# Designing a two-helix binder against a helical face of a cyclodeaminase/cyclohydrolase family protein

The target is a cyclodeaminase/cyclohydrolase family protein from Bacilli, and the sequence shown may be one domain of it.

Target sequence: MHAESARLQESLLAAIDKDTEAFNLVSAVFDMPKETEEDKAARREAMQNALKEATKSPYGMMEDILAALQTTQKAVGKSNTNAASDLGVAALNLKAGLQGAWLNVLINLSGVKDEAFVADYRSKGEELLQKGCSLADEIYQEILKVV

The site is built almost entirely from helices, and it poses a mixed chemical problem. Greasy side chains (the target's Leu12, Leu13, Ile16, Phe23, Val26, Phe30, Met47, Leu51 and Met61) offer a surface to bury, but acids (Asp17, Asp19, Asp31), bases (Lys34, Arg43) and amides (Asn24, Asn104) lie among them. A binder must cover the first group without leaving the second poorly matched.

The starting design is a 76-residue minibinder that lays two helices on this face, joined by an acidic loop.

Starting sequence: SIIEKIIERIEKLFKKVKKFLKKVEDDDDDPEFREMAIIIAKARIRQIGTFIMLFLFLEEITSGRGSRNRKERREE

Co-folded model of the target and the binder:
Amino acid sequence: MHAESARLQESLLAAIDKDTEAFNLVSAVFDMPKETEEDKAARREAMQNALKEATKSPYGMMEDILAALQTTQKAVGKSNTNAASDLGVAALNLKAGLQGAWLNVLINLSGVKDEAFVADYRSKGEELLQKGCSLADEIYQEILKVV
Amino acid sequence: SIIEKIIERIEKLFKKVKKFLKKVEDDDDDPEFREMAIIIAKARIRQIGTFIMLFLFLEEITSGRGSRNRKERREE
């Protein structure tokens, strides 16, 4: 197994666990007292924190997908003709996943009231999106030349 | 195996989200809070799709190497 693939597998496992942990925060908030206005305010604040944590998961997936695209790019031209087609399909699937993860970032950010957090993650996510989409398109076009 | 761990984690997360959505449907004390909880839950369902996509990519890279080694033809 390639060292980069093994790293990505561990990163994926960790990302799933982190997403689950962020969702556990949401579940815990839902069980908080809600009788008084003070209780309700505390629940809303806790939900804001949970939502910020939940944003980090799809953002981390964008980072992992960019890394996967970079791994795919390194394989271009080093594989036989049968493998080249698979790399092109991989690039297309990774691009779709990158865009899907970006939409997941955006939907979580839609509920976050912390404007600095939102601006930070929009800026960083847009950079990942541009880099990843560009790279995926480049890989796909390169594969079209050899298949 | 890590593959089995990944699948198990995805199944566990999906079940948690499904159970949570049913719980949210029964709780309307705070409409703004309920709406936010639904957004988070929907985002988790979509995130599972992203996990599956990356999982399939990792399988394809491993399987692609196997396929390209011509497993169908055995020279003795």
């Amino acid at each position: 197994m390639h060292a980069e693939s093994a790293r990505l597998q561990e990163s994926l496992l960790a990302a799933i666990d982190k997403d689950t942990e962020a969702f556990n925060l949401v579940s815990a908030v839902f069980d908080m007292p809600k009788e008084t206005e003070e209780d309700k305010a505390a629940r809303r604040e806790a939900m804001q924190n949970a939502l910020k944590e939940a944003t980090k998961s799809p953002y981390g997936m964008m980072e992992d997908i960019l890394a996967a695209l970079q791994t795919t790019q390194k394989a271009v031209g080093k594989s036989n003709t049968n493998a080249a087609s698979d790399l092109g399909v991989a690039a297309l699937n990774l691009k779709a996943g990158l865009q899907g993860a970006w939409l997941n970032v955006l939907i979580n950010l839609s509920g976050v009231k912390d404007e600095a957090f939102v601006a930070d993650y929009r800026s960083k996510g847009e950079e990942l999106l541009q880099k990843g989409c560009s790279l995926a398109d480049e890989i796909y076009q390169e594969i079209l030349k050899v298949v | 195996s890590i593959i089995e761990k990944i699948i198990e984690r995805i199944e566990k997360l999906f079940k948690k989200v499904k159970k949570f959505l049913k719980k949210v449907e029964d709780d309307d004390d705070d409409p703004e809070f309920r709406e936010m909880a639904i957004i988070i839950a929907k985002a988790r369902i979509r995130q599972i799709g992203t996990f599956i996509m990356l999982f399939l990519f990792l399988e394809e890279i491993t399987s692609g190497r196997g396929s390209r080694n011509r497993k169908e033809r055995r020279e003795e």

Everything below, structures and outcomes alike, is computed; nothing here was measured in an assay. Each step is compared with the parent, meaning the best design so far.

## Step 1: F20L + E60D

Binder Phe20, on helix 1, lies against the target's Phe23, Val26 and Phe30. Binder Glu60, on helix 2, sits near the target's Asp86, a like charge. The substitutions shorten both side chains.

Predicted engagement of the target by the F20L + E60D variant wanes, so the parent stays. Leu20 keeps Phe23 and Phe30 but loses Val26, while Asp60 has no steady contact. The smaller, non-aromatic side chain probably covers the greasy patch less well, though the pair doesn't isolate it.

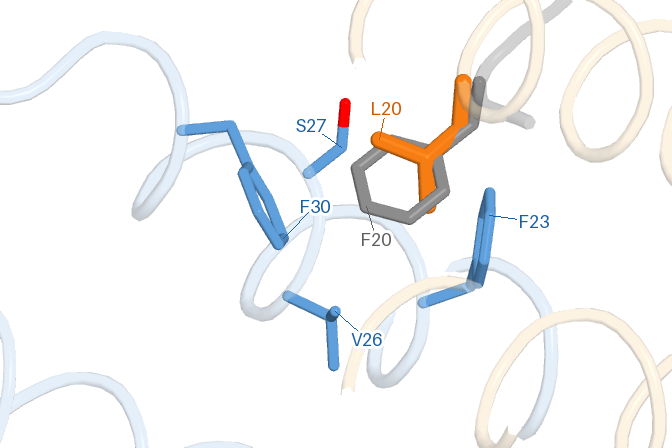
Close-up of F20L, old side chain in gray and new in orange, with the target's Phe23, Val26, Ser27 and Phe30 in blue. Throughout, dashed lines are the polar contacts of just the one model drawn; the text follows the consensus of the predictions, so the two can differ.

## Step 2: F33M + A43V

Binder Phe33, at the start of helix 2, covers the target's Val29, Phe30, Arg43 and Met47. Binder Ala43 only grazes Asn104, Ile107 and Asn108.

For complex formation with the target, the predicted consequence of F33M + A43V is no real difference, and the parent is kept. Met33 holds Phe30 and Met47 but gives up Val29 and Arg43; Val43 settles against Asn104. A flexible, nonpolar Met may be an adequate stand-in for Phe here.

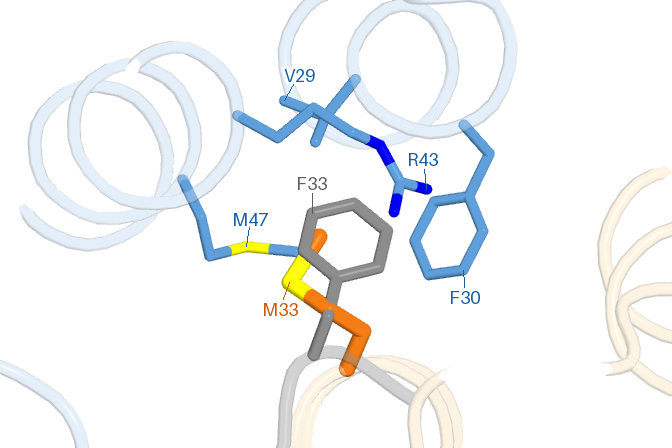
Close-up of F33M, with the target's Val29, Phe30, Arg43 and Met47 drawn.

## Step 3: V17L + M36E

Binder Val17, on helix 1, rests on the target's Phe23. Binder Met36, on helix 2, rests on Met47 and Leu51.

Carrying V17L + M36E, the complex is predicted to be less stable than the parent, which remains in place. Leu17 has a weaker hold on Phe23, and Glu36 makes only slight contact with Met47, Leu51 and Gly111. A likely contributor is the negative charge now facing two nonpolar side chains.

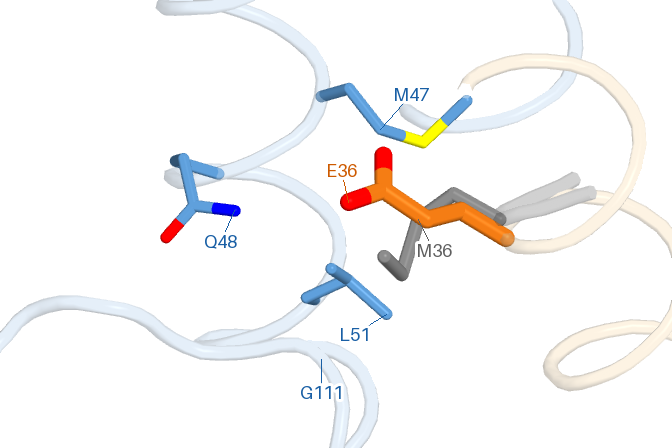
Close-up of M36E, with the target's Met47, Gln48, Leu51 and Gly111 drawn.

## Step 4: E32A + F51L

Binder Glu32 forms a salt bridge with the target's Lys113. Binder Phe51, midway along helix 2, reaches into a pocket lined by Leu12, Ala15, Ile16, Asp19 and Met61.

The E32A + F51L variant may well bind the target less tightly than the parent, by prediction, and isn't carried forward. Ala32 has no steady partner, and Leu51 keeps Leu12, Ile16 and Met61 but not Ala15 or Asp19. A lost charge pair and a less filled pocket are both plausible causes, and the step can't separate them.

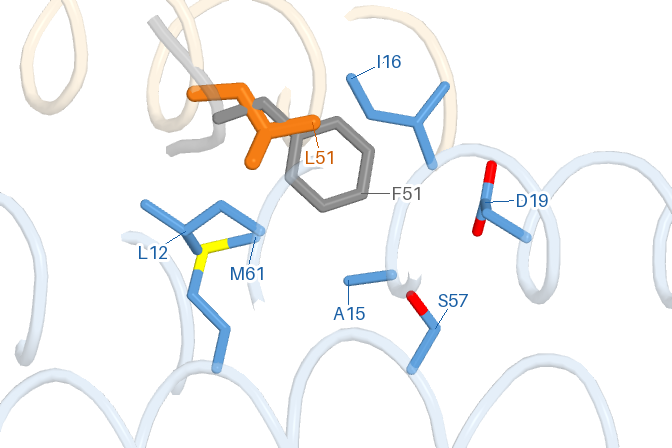
Close-up of F51L, with the target's Leu12, Ala15, Ile16, Asp19, Ser57 and Met61 drawn.

## Step 5: F33W + T62V

This step returns to binder Phe33 and its neighbors, the target's Val29, Phe30, Arg43 and Met47. Binder Thr62, near the end of helix 2, has no steady contact.

In the F33W + T62V variant, recognition of the target is predicted to be intact, with no gain to justify replacing the parent. Trp33 touches the same four residues, and Val62 still touches nothing steadily. The larger aromatic ring appears to be accommodated.

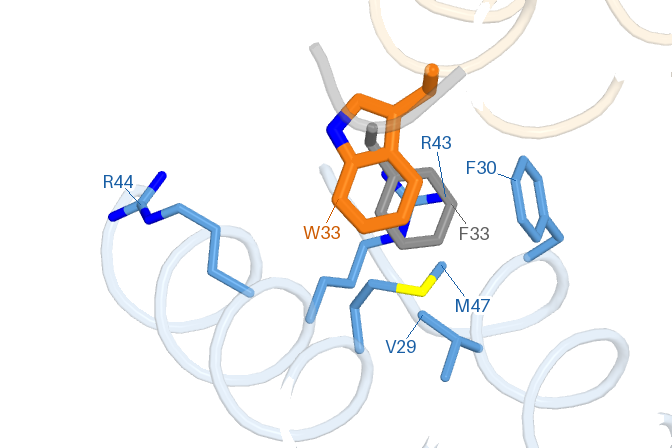
Close-up of F33W, with the target's Val29, Phe30, Arg43, Arg44 and Met47 drawn.

## Step 6: L13F + R46H

Binder Leu13, on helix 1, contacts the target's Asp19 and Thr20. Binder Arg46, on helix 2, lies along Asn104.

Predicted engagement by the L13F + R46H variant wanes sharply, and the parent stays. Phe13 keeps both of its neighbors, while His46 has only a loose hold on Asn104 and Ile107. Elsewhere, binder Arg44 loses its hydrogen bond to the backbone of the target's Ala54. These changes look too modest to explain so large a drop.

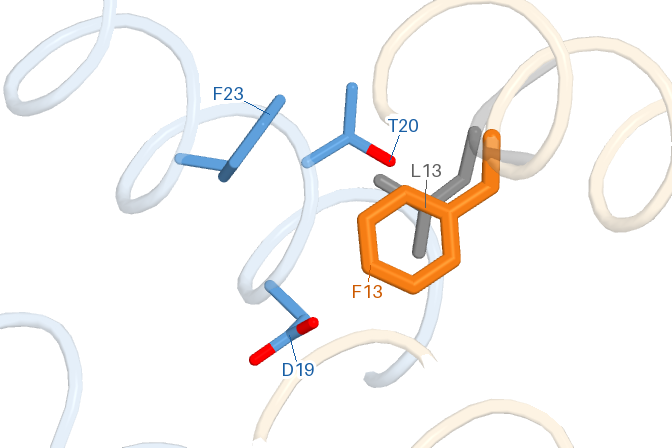
Close-up of L13F, with the target's Asp19, Thr20 and Phe23 drawn.

## Step 7: R44F + T50V

Binder Arg44, on helix 2, forms a salt bridge with the target's Asp19, hydrogen-bonds to the backbone of Ala54, and also lies against Phe23. Binder Thr50 touches Met61.

For complex formation, the predicted consequence of R44F + T50V is a gain, and this variant becomes the parent. Phe44 gives up the polar bonds but covers Asp19, Ala22, Phe23 and Ala54; Val50 adds Gly100 and Ala101 to Met61. The likely reason is that two nonpolar side chains suit these largely nonpolar surroundings, though the credit can't be divided.

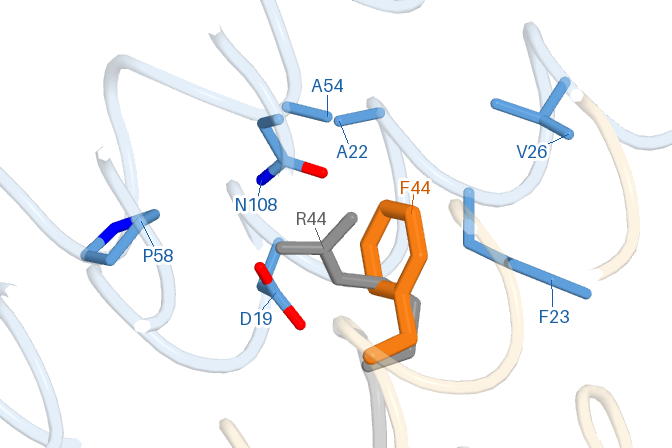
Close-up of R44F, with the target's Asp19, Ala22, Phe23, Val26, Ala54, Pro58 and Asn108 drawn.

## Step 8: I6E + D28F

Binder Ile6, near the start of helix 1, covers the target's Leu12 and Leu13. In the new parent, loop residue Asp28 touches Phe30 and pairs with Arg43.

Carrying I6E + D28F, the complex is predicted to be far less stable than the parent, which is retained. Glu6 keeps only Leu13, and Phe28 finds no steady contact. Nearby, binder Ile2 loses Gln9 and Glu10. An acid facing leucines, together with a lost salt bridge, is a reasonable explanation.

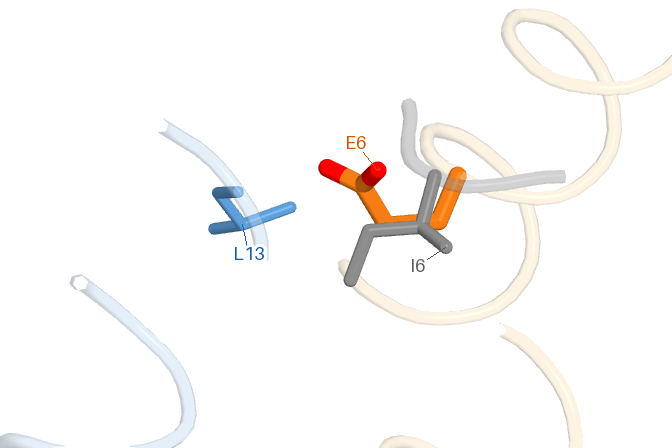
Close-up of I6E, with the old binder laid onto the new pose and the target's Leu13 drawn.

## Step 9: K5E + V17A

Binder Lys5 rests on the target's Leu13, and binder Val17 on Phe23. Here the first reverses its charge and the second shrinks.

By prediction, the K5E + V17A variant may well bind the target much less tightly than the parent, so it is set aside. Both new side chains have only a faint hold on their old neighbors. For Ala17, the loss of size against Phe23 is the simplest reading; how much Glu5 contributes is unresolved.

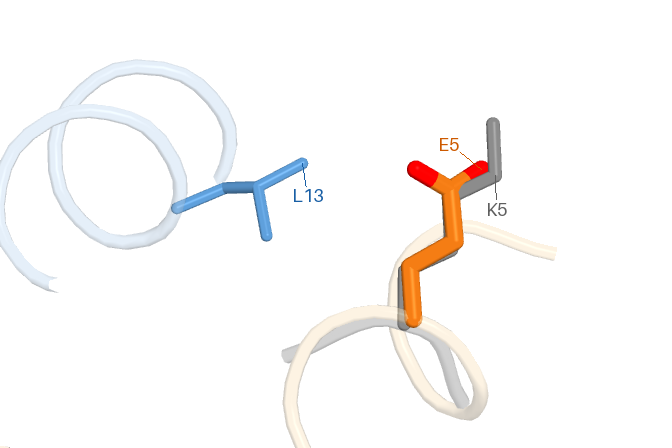
Close-up of K5E, with the target's Leu13 drawn.

## Step 10: V17I + T62N

Binder Val17 again starts against the target's Phe23. Binder Thr62 lightly touches Ser5 and Gln9.

In the V17I + T62N variant, recognition of the target is predicted to be better, and this variant becomes the parent. Ile17 stays on Phe23, while Asn62 hydrogen-bonds to both Ser5 and Gln9. An amide is a natural match for these polar partners, which may help, but the larger residue at 17 could contribute too.

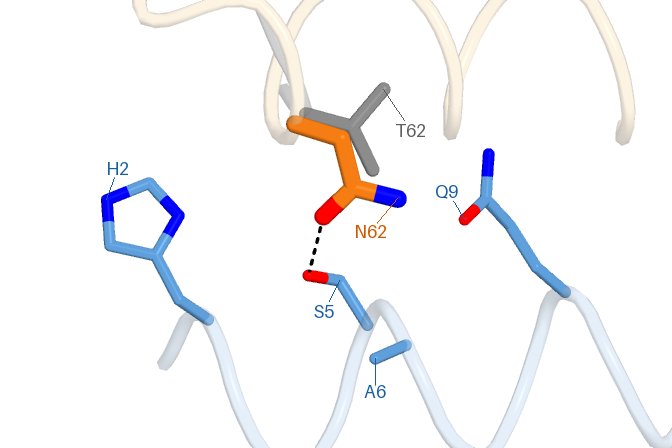
Close-up of T62N, with the target's His2, Ser5, Ala6 and Gln9 drawn.

## Step 11: K16L + F33Y

Binder Lys16, on helix 1, touches the target's Thr20 and Phe23 and hydrogen-bonds to Asn24. Binder Phe33 still covers Val29, Phe30, Arg43 and Met47.

Predicted engagement by the K16L + F33Y variant persists unchanged, and the parent stays. Leu16 keeps only Phe23, and Tyr33 keeps all but Val29. The Lys16 hydrogen bond therefore seems dispensable in this pairing, and position 33 again accepts a change.

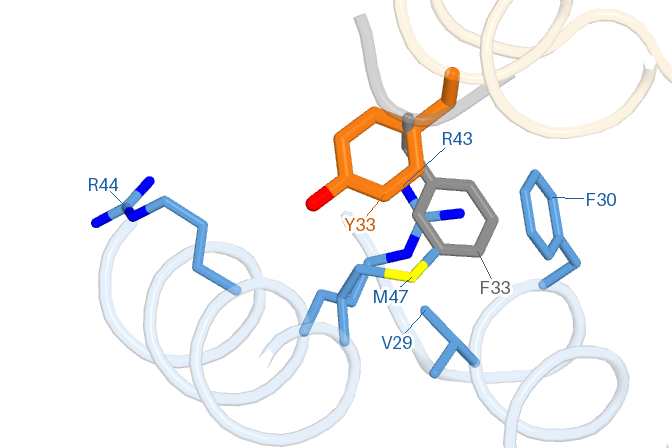
Close-up of F33Y, with the target's Val29, Phe30, Arg43, Arg44 and Met47 drawn.

## Step 12: D29E + Q47N

Loop residue Asp29 of the binder pairs with the target's Lys34. Binder Gln47, on helix 2, touches Pro58 and hydrogen-bonds to Asn104.

For complex formation, the predicted consequence of D29E + Q47N is no clear difference, so the parent is kept. Glu29 holds Lys34 only loosely. Asn47 keeps the bond to Asn104, adds one to Asp19 and touches Met61. The retained amide may be what keeps position 47 serviceable.

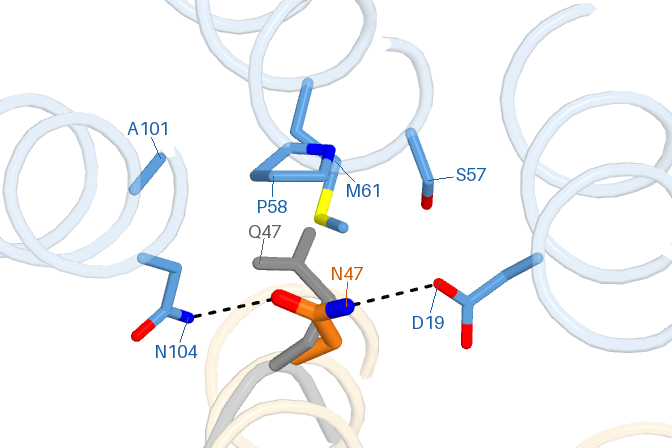
Close-up of Q47N, with the target's Asp19, Ser57, Pro58, Met61, Ala101 and Asn104 drawn.

## Step 13: F44I + R46E

Binder Phe44 covers the target's Asp19, Ala22, Phe23 and Ala54. Binder Arg46 lies loosely near Asn104 and Ile107.

Carrying F44I + R46E, the complex is predicted to be far less stable than the parent, which remains. Ile44 keeps Asp19 and Phe23 but loses Ala22 and Ala54; Glu46 touches the same residues as Arg46 did. The smaller side chain at 44 probably leaves surface uncovered, though the charge reversal at 46 may also matter.

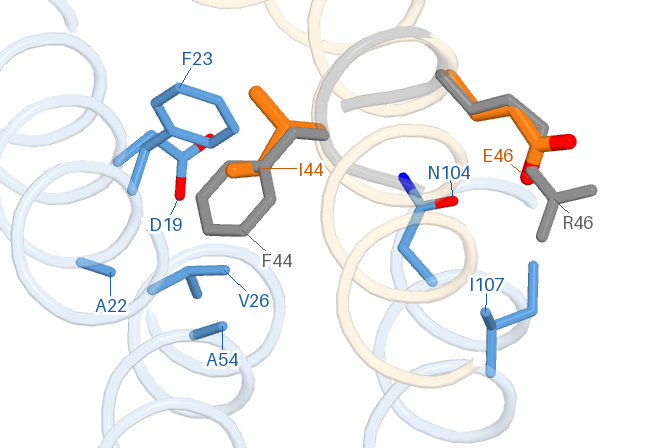
Close-up of F44I and R46E, with the target's Asp19, Ala22, Phe23, Val26, Ala54, Asn104 and Ile107 drawn.

## Step 14: I17M + A43S

Binder Ile17 rests on the target's Phe23, and binder Ala43 skims Asn104, Ile107 and Asn108.

By prediction, the I17M + A43S variant may well bind the target much less tightly than the parent, and it goes no further. Yet Met17 still meets Phe23, and Ser43 gains a hydrogen bond to Asn108. The contacts don't account for this result.

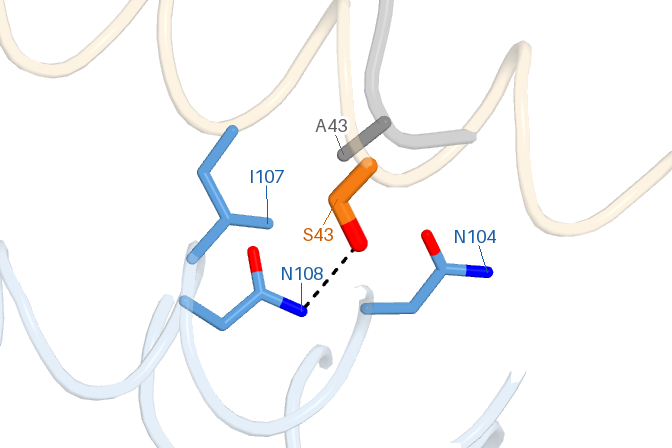
Close-up of A43S, with the target's Asn104, Ile107 and Asn108 drawn.

## Step 15: R9K + L56T

Binder Arg9, on helix 1, touches the target's Leu13 and Ile16 and pairs with Asp17. Binder Leu56 has no steady contact.

In the R9K + L56T variant, recognition is predicted to be intact, and the parent stays. Lys9 keeps Leu13 and the salt bridge to Asp17 while losing Ile16; Thr56 remains without a partner. Preserving the positive charge is probably enough at position 9.

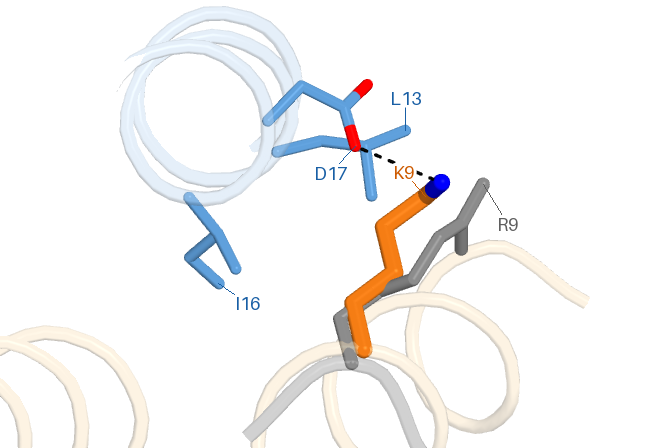
Close-up of R9K, with the target's Leu13, Ile16 and Asp17 drawn.

## Step 16: D29E + G66N

Binder Asp29 again starts paired with the target's Lys34. Binder Gly66, in the tail beyond helix 2, touches nothing steadily.

Predicted engagement by the D29E + G66N variant persists unchanged, leaving the parent in place. Glu29 retains the salt bridge, and Asn66 makes no steady contact. Either acid seems able to answer Lys34.

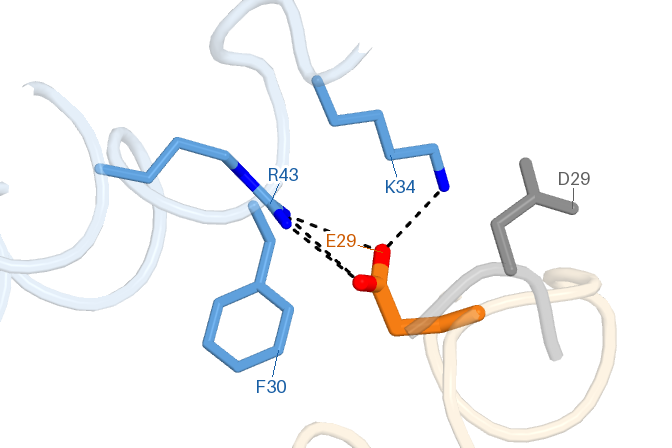
Close-up of D29E, with the target's Phe30, Lys34 and Arg43 drawn.

## Step 17: I39L + Q47F

Binder Ile39 rests on the target's Ile107. Binder Gln47 touches Pro58 and hydrogen-bonds to Asn104.

For complex formation, the predicted consequence of I39L + Q47F is a loss, and the parent is kept. Leu39 still meets Ile107. Phe47 touches more of the target than Gln47 did, including Asp19, Met61 and Ala101, but can't replace the side-chain hydrogen bond to Asn104. That loss is a possible cause.

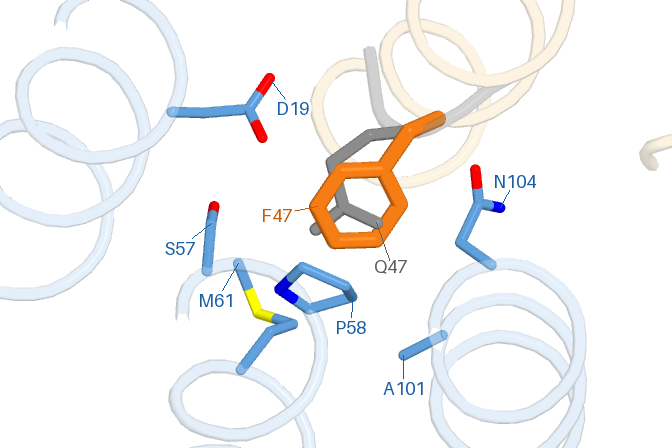
Close-up of Q47F, with the target's Asp19, Ser57, Pro58, Met61, Ala101 and Asn104 drawn.

## Step 18: F20I + F44W

Binder Phe20 lies against the target's Phe23, Ser27 and Phe30, and binder Phe44 against Asp19, Ala22, Phe23 and Ala54.

Carrying F20I + F44W, the complex is predicted to be far less stable than the parent, which stands. Ile20 keeps its three neighbors. Trp44 loses Asp19 and Ala54 and gains Val26, while contacts loosen elsewhere along both helices. The bulkier ring may fit less well at 44, but the pair leaves this open.

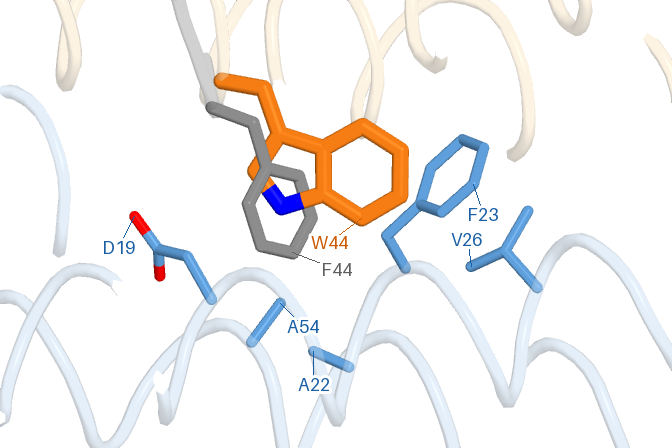
Close-up of F44W, with the target's Asp19, Ala22, Phe23, Val26 and Ala54 drawn.

## The best design

The best design is the parent from step 10. It carries R44F + T50V and V17I + T62N, and is predicted to bind far better than the starting design.

Final sequence: SIIEKIIERIEKLFKKIKKFLKKVEDDDDDPEFREMAIIIAKAFIRQIGVFIMLFLFLEEINSGRGSRNRKERREE

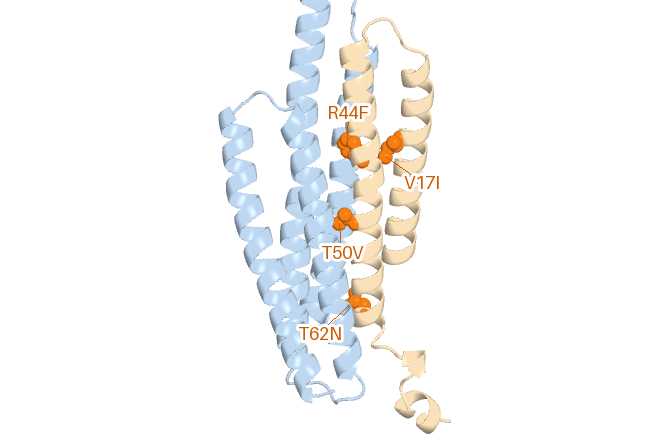
The whole final complex, target in pale blue and binder in pale orange, with the side chains that differ from the start as orange spheres.

## What this target wants from a binder

The predictions favor a greasy core with polar contacts around it. On helix 1, nonpolar residues at 6 and 17 should face the target's Leu12, Leu13 and Phe23. Ile is the best choice seen at 17; Leu, Ala and Met all appear in losing pairs. Phe is the safest choice at 20, since both Leu and Ile come with losses, again in pairs.

On helix 2, the predictions favor Phe at 44 and 51. Position 44 lost ground with either Ile or Trp, each alongside another substitution. Position 33 is more forgiving: Met, Trp and Tyr all hold level. Val at 50 belongs to an improving pair, but its own share is unknown.

Polar positions need matched partners. A positive charge at 9 answers Asp17, an acid at 29 answers Lys34, and Asn at 62 can bond to Ser5 and Gln9. At 47, an amide that reaches Asn104 looks preferable to a large nonpolar ring.

Acids are best avoided at 5, 6, 36 and 46, where each accompanied a loss, most understandably at 6 and 36, which face nonpolar side chains. Finally, added contact is no guarantee: Phe47 touches more of the target and Ser43 gains a hydrogen bond, yet both belong to variants predicted to be worse.